The binder covered a mostly helical surface of serine--tRNA ligase from a Marine Group I thaumarchaeote, where a strip of leucine and methionine side chains ran between charged residues and past a short loop.

Target sequence, which may represent a single domain: MKNRQRKNLRRQGAIERIEPTIEKYEKILPAEKELLKLMRKEKDLPPNNIPMMEKKIKQFEKKLERAKNTLENTKANLNG

Starting minibinder of 82 residues: ELEELYKKAKKYLKETNIPVKIKAERAKDIAIELDEKGLMDKDDFKVIKALMDRAIKIAEKDPAKAKEFMNGFVKYMEALLN

Co-folded model of the target and the binder:
């Protein structure tokens, strides 16, 4: 049973690293989407910034979903 | 650092005796400082700088749109702070 305590400590450490990352992404993504909305209203901005920001937001959304899945799985293993 | 710059940006946006063009120039300076201190994502900075540059150019013709761009930056800083 000592191995179970060691695994749980490692899992708790992972949770403590993942949760702040999720909180940061959840706060920043809406603000980045608002910036994109402002850019789309303005025709005289550099045109390459819109595709760059669209790609970044999509990548961050994928990263956020993976982080949430990892968190859920790690918490489930704490109970197991 | 971030909180102080955020408070400065909010104060400048609300000042009634400062021309909108000057407010936009000061907002751009704040964004540059955040970027130089590593407090801002590099791609986000590129977008914010473009919006502040545009706000400076249109401040006399369309001050409401210039303020809208500056408020978008203020909201971005608020998200970083929280």
């Amino acid at each position: 049973m000592k191995n179970r305590q060691r695994k749980n400590l490692r899992r708790q450490g992972a949770i403590e690293r993942i949760e702040p990352t999720i909180e940061k992404y959840e706060k920043i993504l809406p603000a980045e989407k608002e910036l994109l909305k402002l850019m789309r209203k303005e025709k005289d901005l550099p045109p390459n910034n819109i595709p760059m920001m669209e790609k970044k937001i999509k990548q961050f959304e994928k990263k956020l979903e993976r982080a949430k899945n990892t968190l859920e799985n790690t918490k489930a293993n704490l109970n197991g | 650092e971030l909180e102080e710059l955020y408070k400065k940006a909010k104060k400048y946006l609300k000042e009634t005796n400062i021309p909108v063009k000057i407010k936009a120039e000061r907002a751009k300076d704040i964004a540059i400082e955040l970027d130089e201190k590593g407090l801002m994502d590099k791609d986000d900075f590129k977008v914010i700088k473009a919006l502040m540059d545009r706000a400076i150019k249109i401040a006399e013709k369309d001050p409401a749109k210039a303020k809208e761009f500056m408020n978008g930056f203020v909201k971005y800083m608020e998200a970083l702070l929280n």

The binder faced the target with its third and fourth helices. Its Val47, Ile48, Leu51, Phe69 and Tyr76 lay along the strip formed by target Leu35, Leu38, Met39 and Met53, while salt bridges reached target Lys56 on one side and Lys41, Glu42 and Asp44 on the other. All structures and outcomes here were computed by prediction, and none was measured in an assay. Each step applied edits to the working design, the best one up to that point, and was judged against it.

When K46D and V47A were introduced in step 1, predicted binding held roughly steady. On the binder's third helix, Lys46 had rested against target Met52, which the shorter aspartate only grazed. Ala47 kept the valine's contacts with target Met39 and Met53 but no longer reached Leu35. These lost contacts seemed to cost little, and the working design was left unchanged.

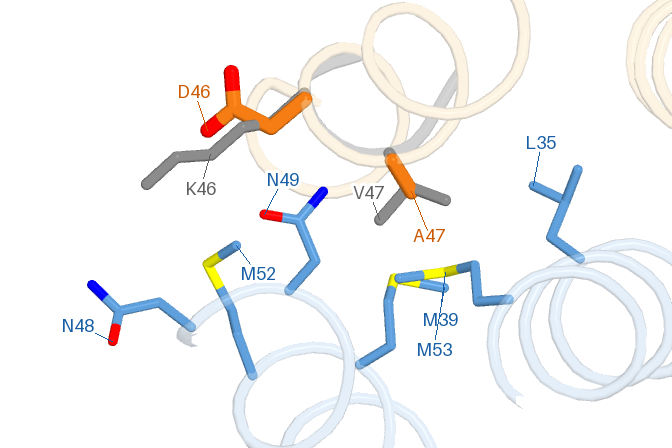
Binder edits K46D and V47A near target Leu35, Met39, Met52 and Met53, with old side chains in gray, new ones in orange and target residues in blue, as in all close-ups. The close-ups each come from a single predicted structure, whose polar contacts are dashed; the text follows the consensus of the predictions, so the two can differ.

Edited by D44E and G72L in step 2, the binder was predicted to bind less strongly, and the pair was dropped. Binder Asp44 had formed a salt bridge with target Lys56 while lying close to the like charge of Glu32. Gly72, on the fourth helix, had only skimmed target Leu35 and Leu38. The variant could not be placed reliably, so crowding by the leucine, or by the longer acid, remained conjecture.

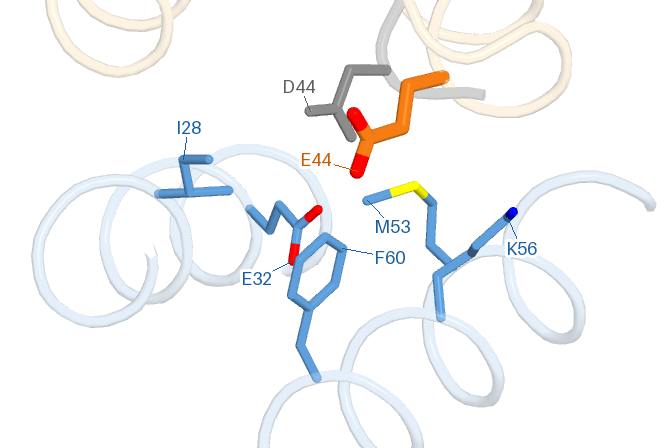
Binder edit D44E near target Glu32, Met53 and Lys56.

In step 3, the K46T and F73L variant's predicted affinity decreased. Thr46 had no lasting contact in place of the lysine's with target Met52, although Leu73 on the fourth helix met target Leu35 more fully than phenylalanine had. Nearby, binder Val47 traded Leu35 for Met52, and binder Asp43 lost Met52. This rearrangement may have outweighed the new leucine contact, and neither edit was kept.

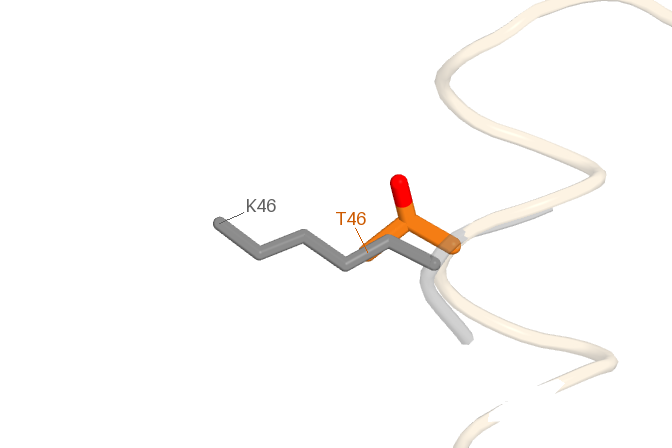
Binder edit K46T, with the old binder laid onto the new pose and no target residue close enough to draw.

In the D44S and F69L variant of step 4, the modelled interaction was essentially preserved. Binder Ser44 replaced the salt bridge to target Lys56 with a hydrogen bond and removed a negative charge beside Glu32, changes that may have offset each other. Leu69 lay against target Leu38 and Glu42 as the phenylalanine had, suggesting that an aromatic ring was unnecessary there. The working design stayed as it was.

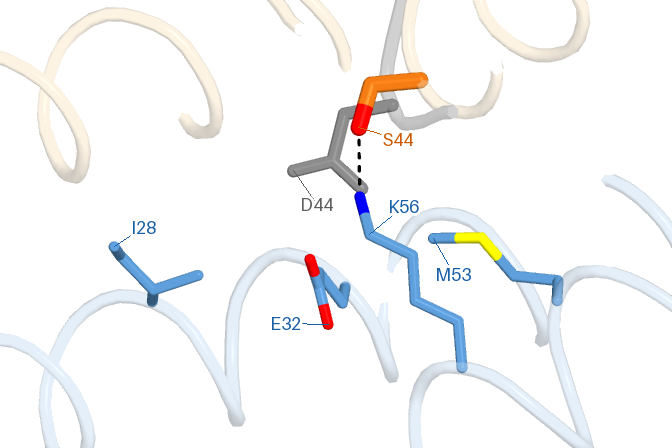
Binder edit D44S near target Glu32, Met53 and Lys56.

The D41W and V47I variant of step 5 was expected to bind far less tightly than the working design, and was discarded. Asp41, in a binder loop, had paired with target Lys56, which tryptophan could not do through charge. Isoleucine added bulk where Val47 already met target Leu35, Met39 and Met53. Either change might have been responsible, as no dependable arrangement of the complex emerged.

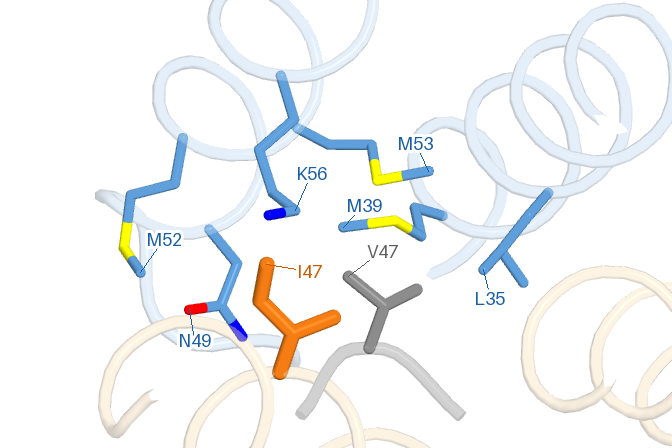
Binder edit V47I among target Leu35, Met39, Met52 and Met53.

When D43N and I48W were introduced in step 6, predicted binding declined sharply. Binder Asp43 had lain against target Met52 and Lys56, and Ile48 against Leu35. Asparagine removed a charge near the lysine, while tryptophan may have been too large for the space beside Leu35. The variant's position on the target was uncertain, and it was set aside.

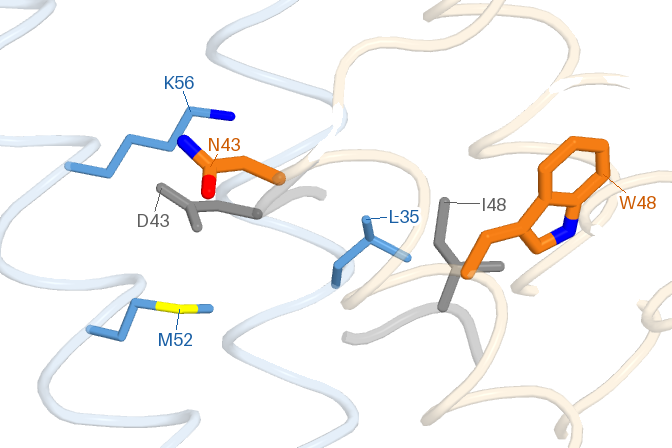
Binder edits D43N and I48W, laid onto the earlier pose, near target Leu35, Met52 and Lys56.

With K46F and E68W in step 7, the binder was predicted to hold the target less strongly. Phe46 merely brushed target Asn49 and Met52. On the fourth helix, Glu68 had touched target Leu38 and formed a salt bridge with Lys41, whereas Trp68 retained only a glancing contact with Leu38. The aromatic rings thus appeared to find little to cover at these edges, and both edits were rejected.

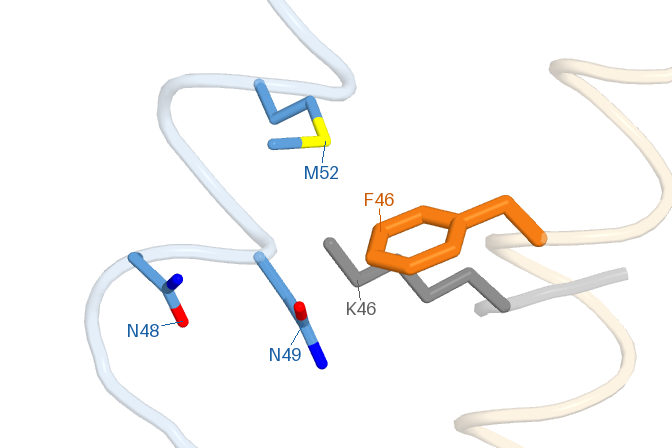
Binder edit K46F near target Asn48, Asn49 and Met52.

The computed affinity of the E68K and N71D variant in step 8 fell steeply, so the working design was retained. Binder Lys68 put a positive charge where the glutamate had paired with target Lys41, a plausible source of repulsion. Binder Asn71 had made no persistent contact with the target. Without a trustworthy model of the bound variant, the two effects could not be separated.

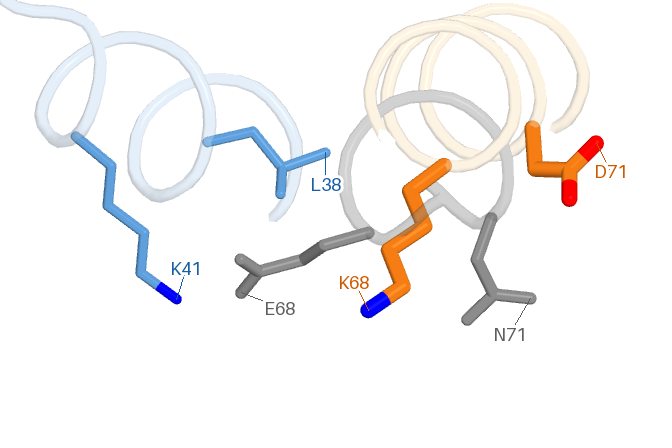
Binder edits E68K and N71D, shown with target Leu38 and Lys41.

In the D43Q and D44S variant of step 9, the predicted interaction was greatly weakened, and no reliable binding mode was found. The edits neutralized neighboring binder aspartates that had both faced target Lys56. Since D44S had been tolerated alongside F69L, the glutamine or the combined loss of negative charge was the likelier cause. The pair was not carried forward.

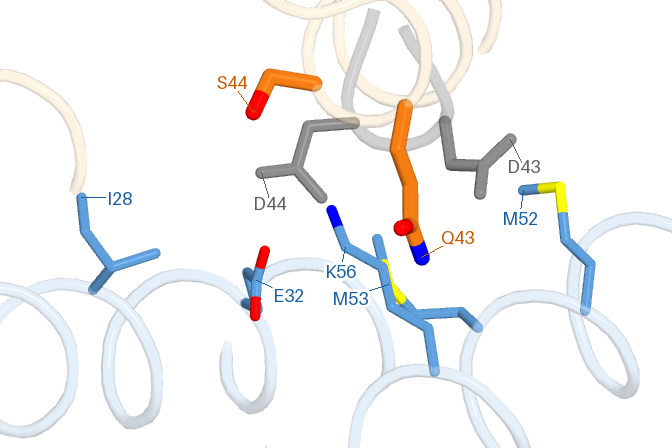
Binder edits D43Q and D44S, laid onto the earlier pose, near target Glu32, Met52 and Lys56.

The E15D and I18M variant of step 10 was expected to bind much less tightly and was also discarded. Both residues sat in a binder loop without stable contact with the target, and the variant could not be docked with confidence. The contacts did not explain this result, though an effect on the binder's own fold was possible.

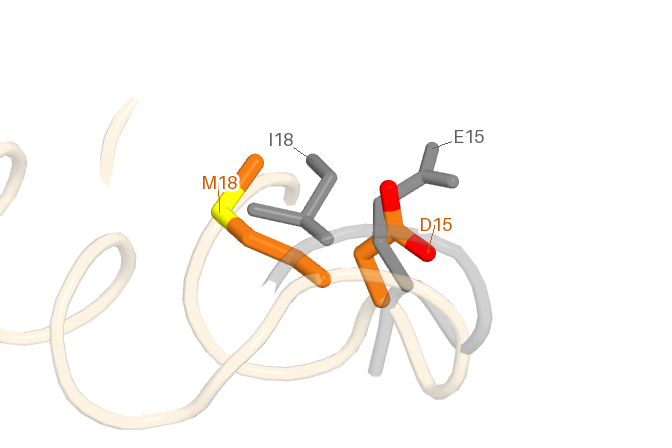
Binder edits E15D and I18M, laid onto the earlier pose, with no target residue close enough to draw.

When D44N and L51E were introduced in step 11, predicted binding dropped markedly, leaving the complex poorly defined. Binder Asn44 gave up the charge that had paired with target Lys56. Leu51, on the third helix, had covered target Leu38 and Met39, and a carboxylate would probably be costly to bury against such nonpolar side chains. Neither edit was adopted.

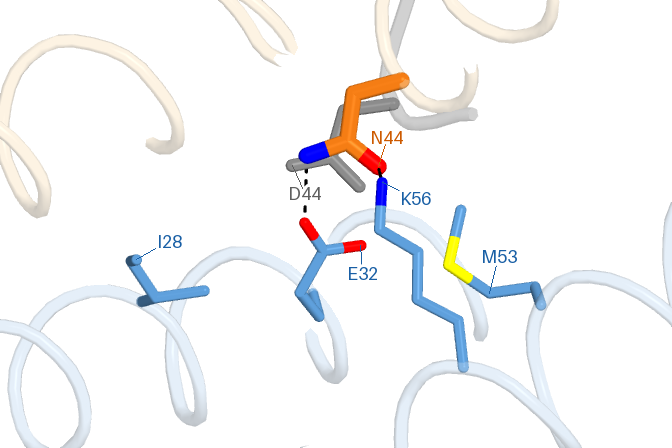
Binder edit D44N near target Glu32, Met53 and Lys56.

Edited by K11G and F69L in step 12, the binder was predicted to bind more strongly, and this variant became the working design. Position 11, on the first helix, had no regular target contact before or after, and Leu69 retained target Leu38 and Glu42. Binder Leu51 gained Leu35 and Val47 gained Asn49, while Arg54 lay less closely against target Asp44. A small reseating of the binder may have helped, but F69L had brought no gain alongside D44S, and neither edit could be credited alone.

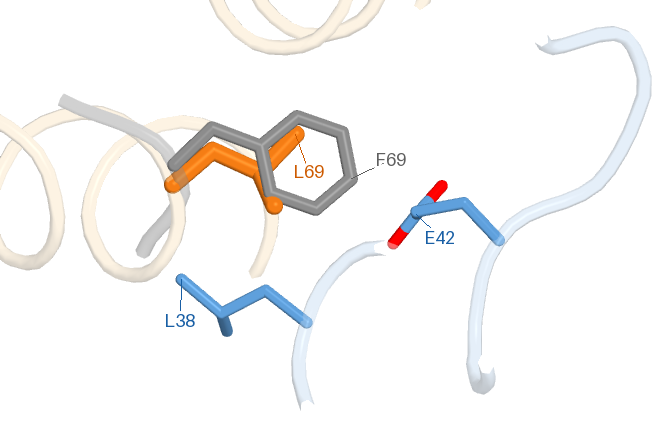
Binder edit F69L beside target Leu38 and Glu42.

In step 13, the D44Q and L51Q variant's predicted affinity decreased greatly, and it was dropped. Binder Gln44 could not form the salt bridge to target Lys56, and Gln51 put a polar amide where leucine had met target Leu35, Leu38 and Met39. No convincing complex was obtained. Together with step 11, this suggested a need for a nonpolar residue at position 51, although position 44 had changed on both occasions.

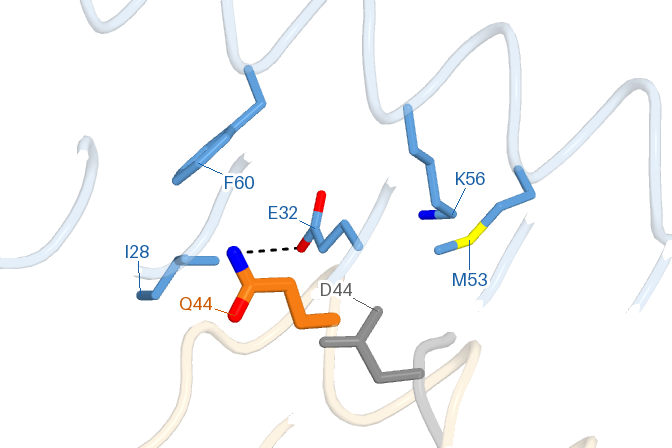
Binder edit D44Q near target Glu32, Met53 and Lys56.

In the D43G and D44E variant of step 14, the modelled interaction was weakened. Binder Gly43 had only faint contact with target Met52, against which the aspartate had rested. Glu44 reached target Met53 and stayed near the like-charged Glu32, but lacked the salt bridge to Lys56. Binder Val47 and Leu51 also lost Leu35, and Ala50 lost Pro46, consistent with a loosening along the third helix. The edits were not kept.

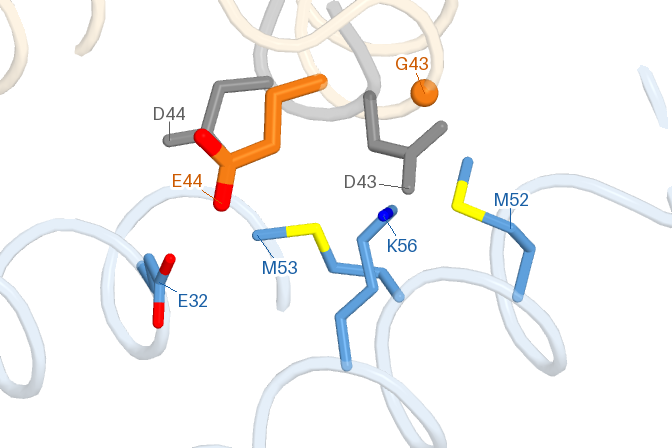
Binder edits D43G and D44E near target Glu32, Met52, Met53 and Lys56.

The K65A and L69F variant of step 15 was expected to bind far less tightly than the working design, which remained in place. Alanine removed the salt bridge from Lys65, on the binder's fourth helix, to target Glu42. Phe69 restored the starting residue at a site facing target Leu38 and Glu42. Because that phenylalanine had earlier been compatible with binding, suspicion fell mainly on the lost lysine, though the variant's placement was too uncertain to confirm it.

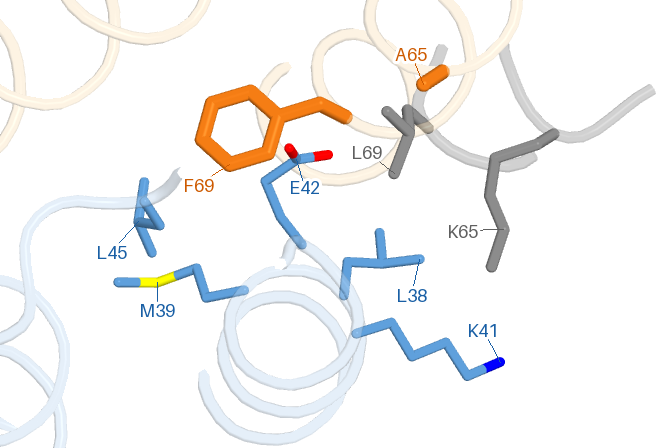
Binder edits K65A and L69F near target Leu38, Lys41 and Glu42.

When V47A and A50G were introduced in step 16, predicted binding improved, and both were carried forward. Binder Ala47 kept target Met39 and Met53 while giving up Leu35 and Asn49. Ala50 had rested on target Pro46, whereas Gly50 only skirted Leu45, Pro46 and Asn49. Binder Lys46 gained a backbone hydrogen bond with Asn49, so the smaller side chains may have let the third helix settle closer. V47A had given no gain with K46D, and the benefit could be assigned only to the pair.

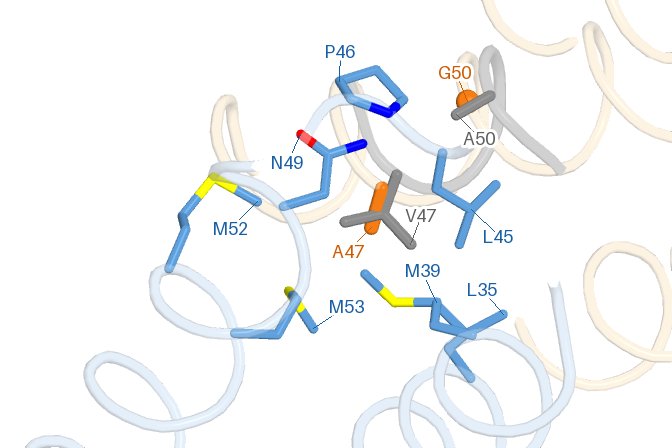
Binder edits V47A and A50G near target Met39, Pro46, Asn49 and Met53.

With K65R and L80H in step 17, the binder was predicted to bind more strongly, giving a new working design. Arg65 kept the salt bridge to target Glu42, lay against Lys41 and donated a hydrogen bond to the backbone of Leu38, as suits the several donors of a guanidinium group. His80 met target Ile28 as leucine had, and binder Leu81 gained a backbone hydrogen bond with Lys27. These additions at both ends of the fourth helix apparently outweighed looser contact of binder Asp41 and Asp43 with target Lys56, and of binder Asp44 with Glu32.

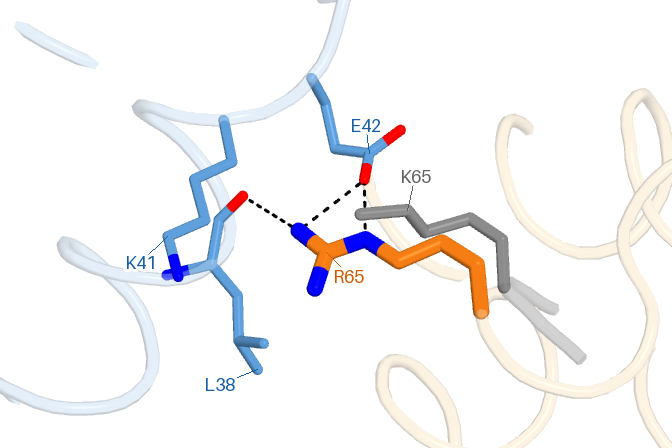
Binder edit K65R beside target Leu38, Lys41 and Glu42.

In step 18, the I48Q and A79W variant's computed affinity decreased, and it was rejected. Binder Gln48 hardly reached target Leu35, which the isoleucine had covered. Trp79 made contact with target Pro30 and Ala31 where alanine had been marginal, and Ala47 picked up Leu35. However, binder Leu69, Tyr76 and His80 lost target Leu38, Leu35 and Ile28, respectively, suggesting that the large ring had levered the fourth helix away.

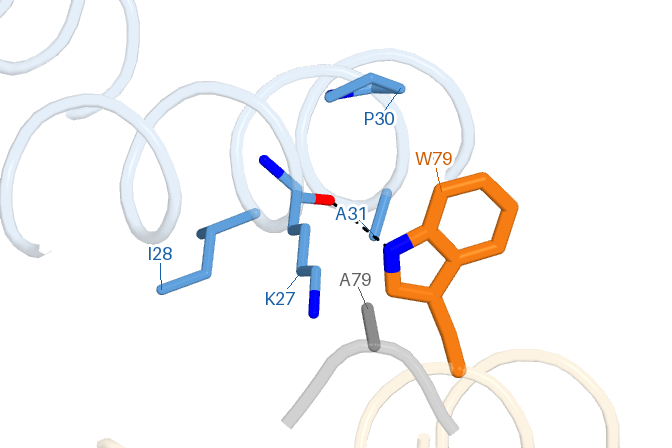
Binder edit A79W near target Lys27, Ile28, Pro30 and Ala31.

The best design overall came from step 17 and carried K11G, V47A, A50G, K65R, F69L and L80H. Its interface was modelled with confidence, and its predicted binding was far better than that of the start.

Final sequence: ELEELYKKAKGYLKETNIPVKIKAERAKDIAIELDEKGLMDKDDFKAIKGLMDRAIKIAEKDPARAKELMNGFVKYMEAHLN

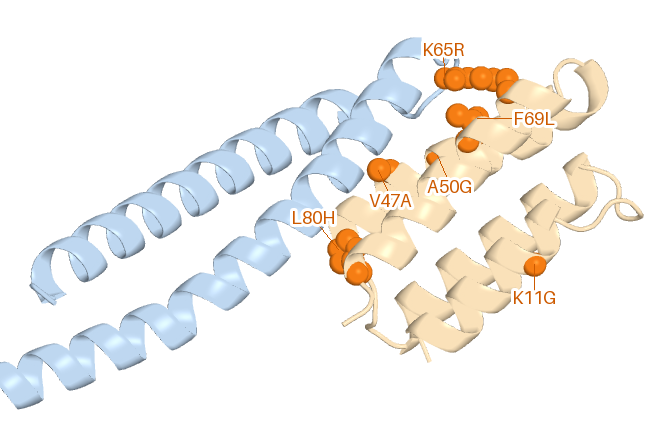
The whole final complex, with the target in pale blue, the binder in pale orange and side chains that differ from the start as orange spheres.

The predictions favored a close nonpolar fit to the target's central strip, with binder Ile48 and Tyr76 on Leu35, Leu51 on Leu38 and Met39, and Leu69 on Leu38. They favored small residues at binder positions 47 and 50 together, facing target Met39, Met53 and the loop around Pro46. At the margins they favored complementary charge: binder aspartates 41, 43 and 44 around target Lys56, Arg54 and Arg65 toward Glu42, and Arg54 and Lys57 toward target Asp44. Binder Lys46 on Met52, His80 on Ile28 and backbone hydrogen bonds with Asn49 and Lys27 completed the interface.

Because edits came in pairs, the features to avoid were likewise inferences. Predicted binding suffered in variants with polar residues at binder positions 48 or 51, tryptophan at 41, 48, 68 or 79, or leucine at 72. It also suffered in those that replaced binder Asp43 or Glu68, or removed the positive charge at position 65.